The target is a hemerythrin domain-containing protein from Nitrospiraceae.

Target sequence: MGIVQQYLAEDHARLDALLQRTIGKQEKIDHQAYSEFRSGLLRHIAMEEKVLFPTIQRMRGGTPLPLTDKLRLDHGALGTLIMPTPTRAIIKLLRAILDAHKALEEGSDGLYAQCEQVAGVGIEDLFRRLQAVSPVSVADYSDSPAVFATIRRVVMRAGYPTESLWPHQREQLQS

Starting minibinder sequence: DEEEEEDIIDLAYAFFRKQVYGSRGEAARRFIRRLVRRNPRNEEIWEQLRVFFPDEFEEVIREL

Predicted starting complex, target first:
Amino acid sequence: MGIVQQYLAEDHARLDALLQRTIGKQEKIDHQAYSEFRSGLLRHIAMEEKVLFPTIQRMRGGTPLPLTDKLRLDHGALGTLIMPTPTRAIIKLLRAILDAHKALEEGSDGLYAQCEQVAGVGIEDLFRRLQAVSPVSVADYSDSPAVFATIRRVVMRAGYPTESLWPHQREQLQS
Amino acid sequence: DEEEEEDIIDLAYAFFRKQVYGSRGEAARRFIRRLVRRNPRNEEIWEQLRVFFPDEFEEVIREL
């Protein structure tokens, strides 16, 4: 396994562990773990959006790898789902999307393996640039109806069902 | 419609990029002006702009 592939897959594992901690053994959501997850997720996406995808596209003469468009849709879905105050329904959907997203990236013929092949001798420089990506400040939660309307559209565009958010979200607000 | 759907998705992605890359005030205002002009009667898009880009949207609307 190449160094960039290993670095990014290990970051996925860290994000998985953080997301698991948010709903671990307790009924209540661990908001500290979720805050760390939001920041870590946005940094992971920044590494891919600001460094990985543009670098690989440039090395390919301007042509992105075939999975790039789908993965950007997933990034939008994940990025909008973290805008509202978390609920168990939101966290479960985040996990489902992240699992599907990682499968496209981490497989033996997945995006990360393809990036390693394209980068070749350039892989060490790419690795250093990924490590240099700064932490990302995360906006305060927003629970406006406009946020949930946006979530629905973006998540469905990425190919994921959203029905679990509406009935469950209403019941939680009534508590 | 399809054009409205794309604008809503572009808006969400623009806000996501604002969080990832940091704010670029004038670039955000240009984006907001474009969306307002393309969607002058779309209350949903205007409310989303207000929620996602509150300061930039207020400046743009004040100038119109």

Nothing here comes from a binding experiment: every structure and every outcome is a prediction.

## Variant 1

What happens when the starting binder takes I9V, F16N and E47P? Computed binding goes down, so the starting design stays. In the binder's first helix, Phe16 rests against target Leu42, Ile45 and Gly79, whereas the small, polar Asn16 only grazes them. Val9 keeps its contact with target Arg157, and position 47, in the third helix, is marginal either way. Lost hydrophobic packing at 16 is the likeliest cause.

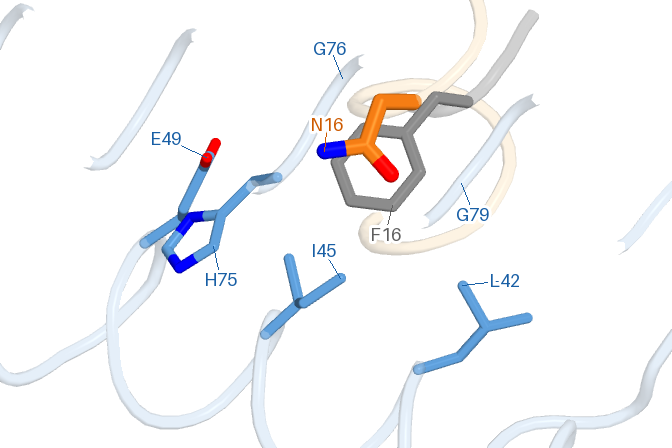
F16N is shown with the old side chain in gray, the new one in orange, and target residues, including Leu42, Ile45 and Gly79, in blue. Each close-up shows one of several predicted models, with close polar atoms joined by dashes; only those that persist from model to model count as bonds in the text.

## Variant 2

How do Y13F and V20I, both in the first helix, change things? Predicted affinity increases, and this becomes the best design so far. Tyr13 hydrogen-bonds to target Glu49; without the hydroxyl, Phe13 settles against target Leu73, Gly76 and Val154. Ile20 meets target Ala46 and Lys50 as valine does, but with an extra carbon. Either replacement could help by burying more nonpolar surface.

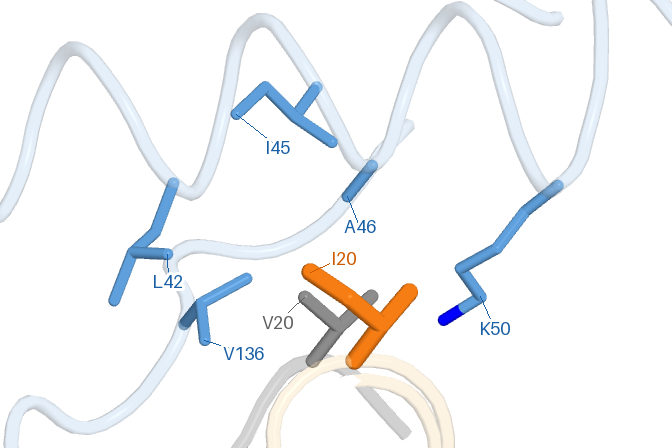
V20I is shown near target Ile45, Ala46 and Lys50.

## Variant 3

With Phe13 and Ile20 carried forward, what do E5D and F52L do? Computed binding goes down sharply. Asp5 keeps the salt bridge to target Arg153 but loses the packing that the longer glutamate provides. In the third helix, Phe52 spans target Met83, Val147 and Thr150, while Leu52 reaches only Met83. This patch may need the breadth of an aromatic ring.

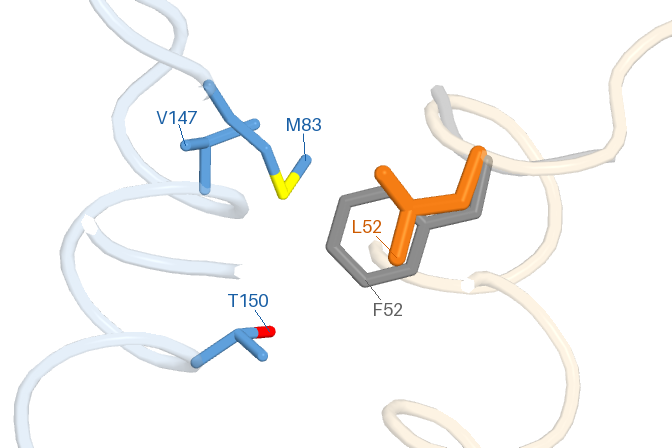
F52L is shown with target Met83, Val147 and Thr150.

## Variant 4

What if E5D comes with E6S and Q48N? The variant is less likely to bind, by the model, and is dropped. Asp5 again pairs with target Arg153 without packing against it, and Ser6 gives up the salt bridge to target Arg157. Asn48 retains the hydrogen bond to target Thr150 but slips off Ala146. Binder Ile8 gains contact with Thr150, apparently too little to offset the shortened side chains.

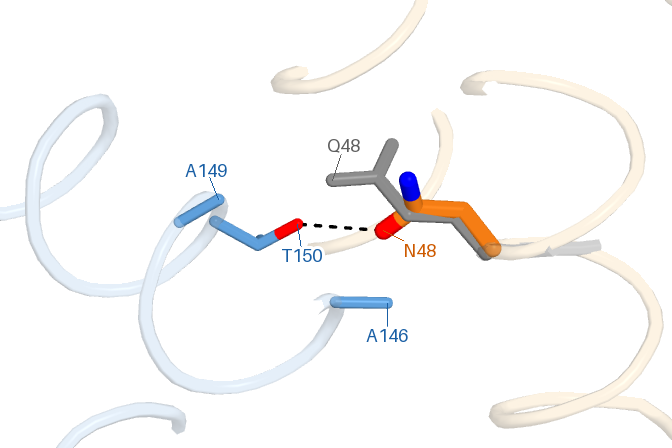
Q48N is shown beside target Ala146, Ala149 and Thr150.

## Variant 5

How does the binder fare with I9V and F13M? Predicted affinity decreases greatly. Val9 still meets target Arg157 and adds Leu73, but the flexible Met13 only skims target Arg72 and Gly76, losing the ring's packing. Binder Phe16 also trades target Ile45 for Thr80, and binder Tyr21 loses a hydrogen bond to the backbone of target Glu49. The disturbance to these neighbors may matter too.

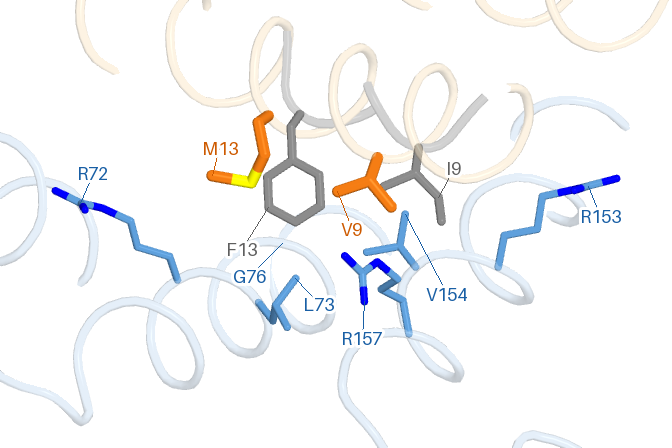
F13M and I9V are shown with target Leu73, Gly76, Val154 and Arg157.

## Variant 6

What follows from E5D, F15D and F52T? Computed binding goes down steeply, and the model finds no reliable placement for the binder. Binder Phe15 and Phe52 both lie against target Met83 in the best design so far. A charged aspartate and a small threonine probably cover that greasy side chain poorly.

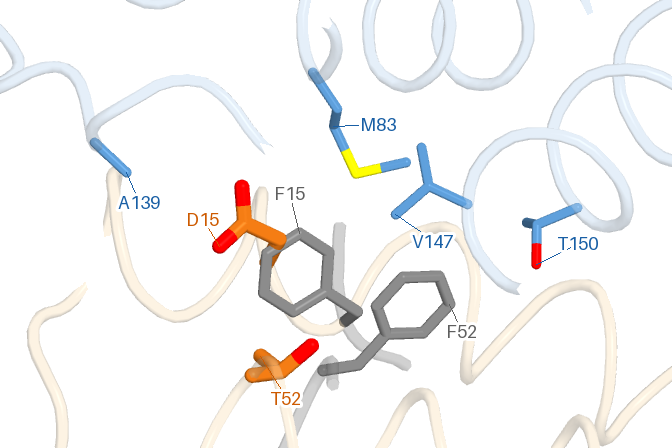
F52T and F15D are shown near target Met83, Val147 and Thr150.

## Variant 7

What is the effect of F15L, Q19K and V51I? By the model, this variant is much less likely to bind. Leu15 still contacts target Met83, and positions 19 and 51 brush the target only lightly before and after. Elsewhere, binder Phe52 leaves target Thr150 and binder Tyr21 loses its hydrogen bond. The contacts at the replaced positions do not explain so large a drop.

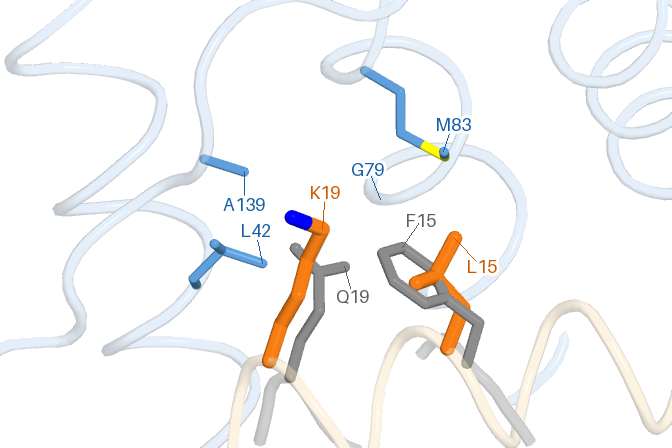
Q19K and F15L are shown with target Leu42, Met83 and Ala139.

## Variant 8

Where do A12L, I20H and E47K lead? Predicted affinity decreases sharply, with no dependable arrangement of the complex. Binder Ala12 sits close to target Thr80, Thr150 and Val154, where leucine may not fit. His20 puts a polar ring where isoleucine meets target Ala46 and Lys50, and Lys47 reverses a charge beside target Ala146. Any of these could contribute.

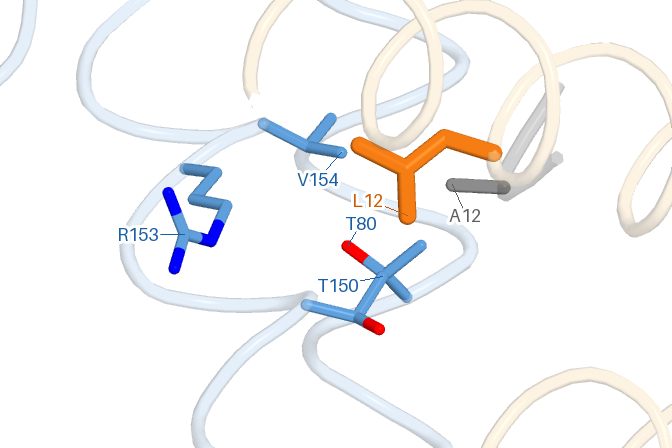
A12L is overlaid on the earlier design's pose, among target Thr80, Thr150 and Val154.

## Variant 9

What about A12M, F15E and F16M, all in the first helix? Computed binding goes down a long way, and the binder's position becomes uncertain. Met12 adds bulk in what may be a tight space. Glu15 brings a charge to target Met83, and Met16 substitutes a flexible chain for the ring lying on target Ile45, His75 and Gly79.

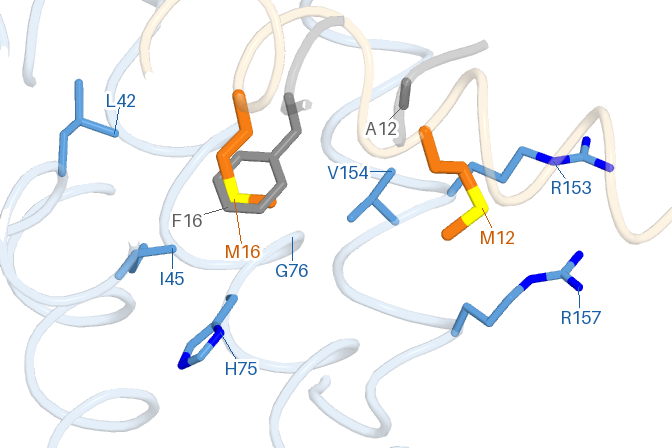
F16M and A12M are shown with target Ile45, His75 and Val154.

## Variant 10

How does the model respond to E5S, Q19W and F52S? Predicted affinity decreases greatly, and no trustworthy complex emerges. Ser5 cannot form a salt bridge with target Arg153, and Ser52 is probably too small to cover target Met83, Val147 and Thr150. Trp19 also adds a large ring where glutamine only skims target Leu42.

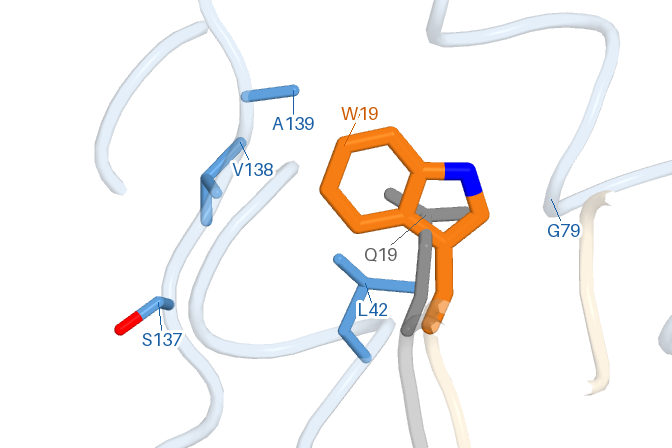
Q19W is overlaid on the earlier design's pose, near target Leu42, Gly79 and Ala139.

## Variant 11

What comes of E6K, I8L and E47V? Computed binding goes down. Leu8 lies against target Arg153 just as isoleucine does, while Val47 loosens the contact with target Ala146. The clearest change is at position 6, where lysine forfeits glutamate's salt bridge to target Arg157 and may be repelled by it.

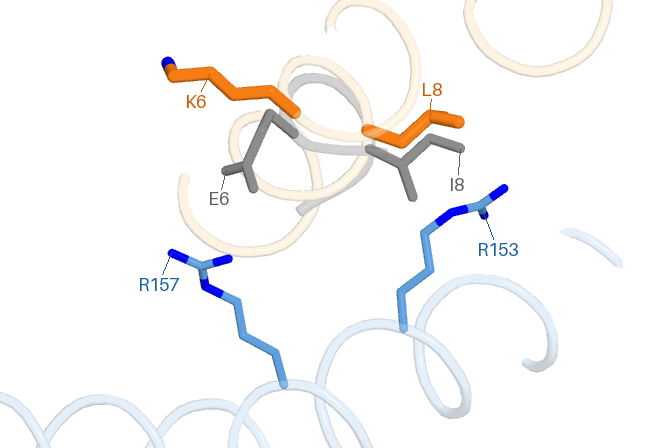
I8L and E6K are shown with target Arg153 and Arg157.

## Variant 12

What do A12K, Y21F and E44R bring? The variant is far less likely to bind, by the model, which cannot place it with confidence. Phe21 lacks the hydroxyl that tyrosine offers to the backbone of target Glu49. Probably more serious, Lys12 puts a long, charged chain near target Val154, and Arg44 turns a salt-bridge partner of target Arg153 into a like charge.

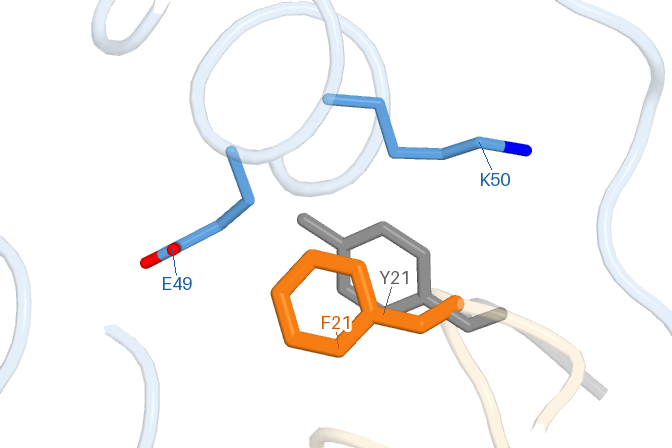
Y21F is overlaid on the earlier design's pose, beside target Glu49 and Lys50.

## Variant 13

How do E6R and F13I play out? Predicted affinity decreases steeply, and the design from variant 2 stays ahead. Arg6 loses the salt bridge to target Arg157. Ile13 makes no lasting contact where phenylalanine meets target Leu73, Gly76 and Val154, which suggests that hydrophobicity alone is not enough at this position.

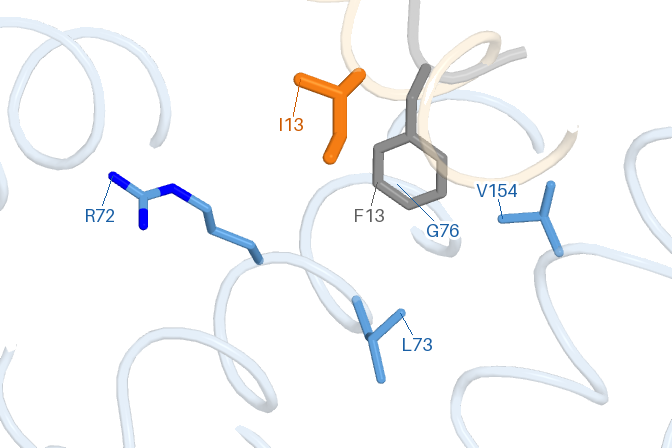
F13I is shown with target Leu73, Gly76 and Val154.

## Variant 14

What happens with D1S, F13N and F16L? Computed binding goes up, and all three replacements pass into the best design so far. Position 1, at the binder's tip, has no steady contact in either form. Asn13 only grazes target Arg72 and Gly76, while Leu16 keeps target Ile45 and His75 but leaves Gly79. Binder Tyr21 loses its hydrogen bond.

The gains lie elsewhere: binder Glu4 forms a salt bridge with target Arg153, and binder Ile9 and Ala12 pack against target Val154. Removing both rings may let the first helix sit closer, though no single replacement can be credited.

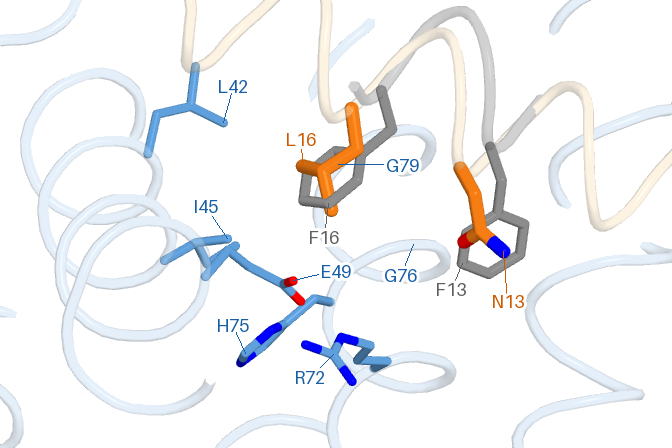
F16L and F13N are shown with target Ile45, Arg72, His75 and Gly76.

## Variant 15

Building on that design, what do F15Y, Q48L and F52E do? Computed binding goes down sharply. Tyr15 adds contact with target Thr80 and a hydrogen bond to Thr150, while Leu48 loses glutamine's bond to that same threonine. Glu52 hydrogen-bonds to target Ser142 and Ser144 but abandons Met83. The binder shifts, and its Glu4 and Glu5 part from target Arg153. The new polar contacts seem a poor exchange.

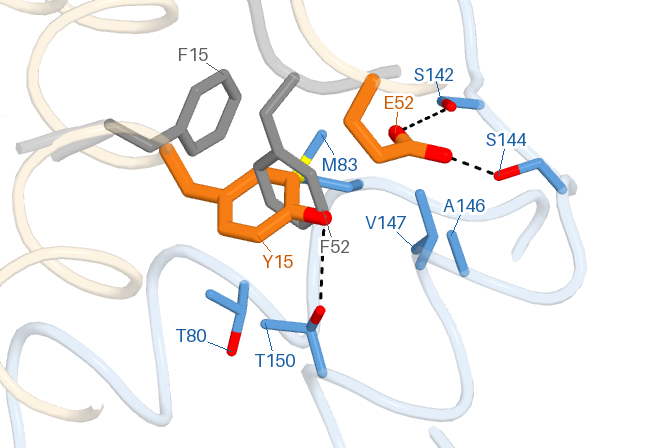
F52E and F15Y are shown with target Met83, Ser142, Ser144 and Thr150.

## Variant 16

What results from E5K, Q19A and E47D? By the model, the binder is much less likely to bind. Ala19 still meets target Leu42, and Asp47 loses only a faint contact. Lys5, however, pairs with target Asp69 instead of Arg153. The binder moves, and its Glu4 and Glu6 lose their salt bridges to target Arg153 and Arg157, plausibly because of the charge reversal.

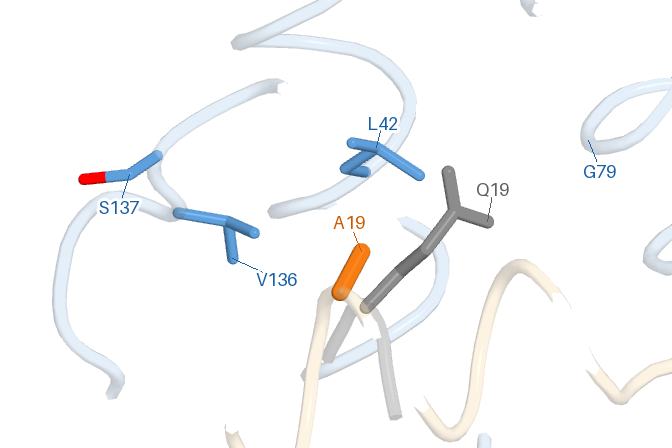
Q19A is shown near target Leu42, Gly79 and Val136.

## Variant 17

How does the design respond to I9E, Q19L and I20V? Predicted affinity decreases greatly. Glu9 gains a salt bridge to target Arg157 but leaves Val154, and binder Glu6 loses its own bridge to that arginine, so the charge pair merely changes hands. Leu19 keeps target Leu42. Val20 picks up target Ile45 but loses Glu49 and a backbone hydrogen bond to Lys50. Both isoleucines appear to suit their sites better.

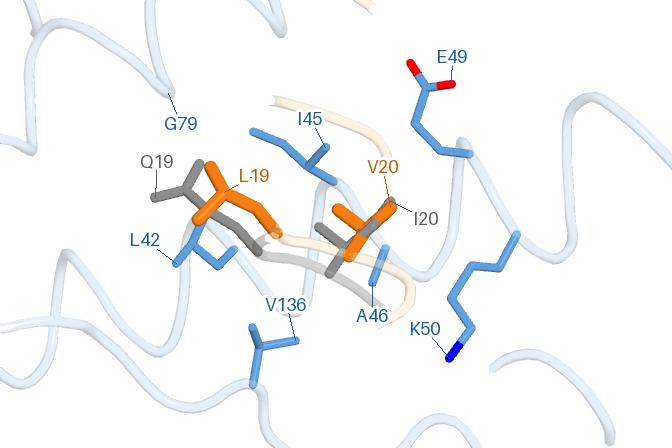
I20V and Q19L are shown with target Leu42, Ala46, Glu49 and Lys50.

## Variant 18

What if the binder carries I20D, V51K and F52V? Computed binding goes down steeply, leaving no reliable model of the complex. Asp20 puts a charge where isoleucine meets target Ala46 and Glu49, and Lys51 does so where valine meets target Ser144 and Ala146. Val52 removes the ring from target Met83. Nonpolar packing probably suffers in both helices.

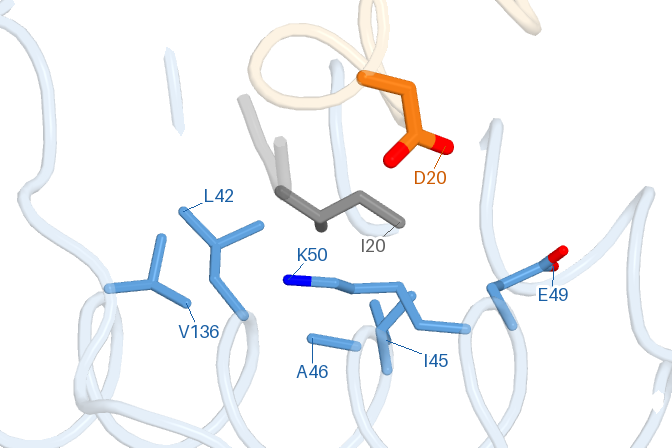
I20D is overlaid on the earlier design's pose, near target Ala46, Glu49 and Lys50.

## Variant 19

What do I8Q, F15A and E44W produce? Predicted affinity decreases sharply, and the binder has no convincing placement. Gln8 makes a polar side chain of one that rests on target Thr150 and Arg153. Ala15 is probably too short to cover target Met83, and Trp44 cannot keep the salt bridge to Arg153.

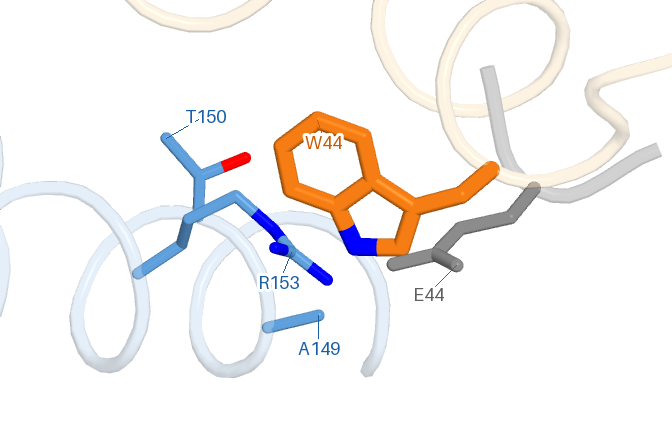
E44W is shown beside target Ala149, Thr150 and Arg153.

## What the predictions favor

The best design overall is variant 14, which differs from the start by D1S, Y13N, F16L and V20I. Its predicted affinity is far higher, and its interface is modelled with confidence.

Final sequence: SEEEEEDIIDLANAFLRKQIYGSRGEAARRFIRRLVRRNPRNEEIWEQLRVFFPDEFEEVIREL

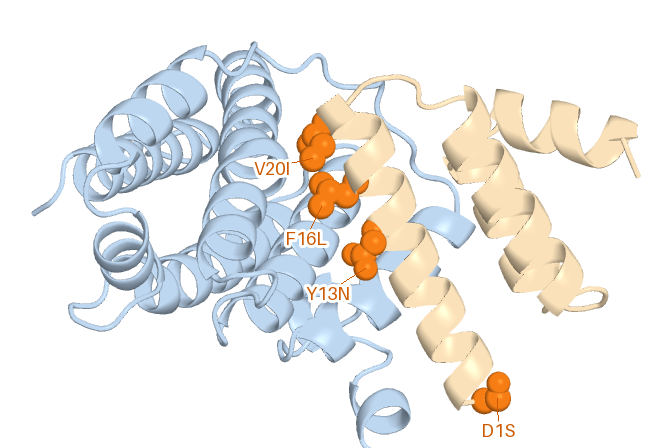
The final complex is shown with the target in pale blue, the binder in pale orange, and side chains that differ from the start as orange spheres.

Because replacements always come in groups, preferences at single positions are inferences. The predictions favor nonpolar side chains along the binder's first helix: Ile8 and Ile9 by target Arg153, Val154 and Arg157, a small Ala12 against Val154, Leu16 on Ile45 and His75, and Ile20 on Ala46 and Lys50. Binder Phe15 and Phe52 share target Met83, and every variant that replaces either has much lower computed binding. Position 13 seems to depend on its neighbors, with phenylalanine favored alongside Phe16 and asparagine accommodated alongside Leu16.

Among polar contacts, the predictions favor glutamates at binder positions 4, 5, 6 and 44, facing target Arg153 and Arg157, and Gln48 reaching target Thr150. They argue against shortening those glutamates or reversing their charge, adding bulk at 12, placing polar side chains at 16 or 20, and trading nonpolar packing at 9 or 52 for a new salt bridge or hydrogen bond.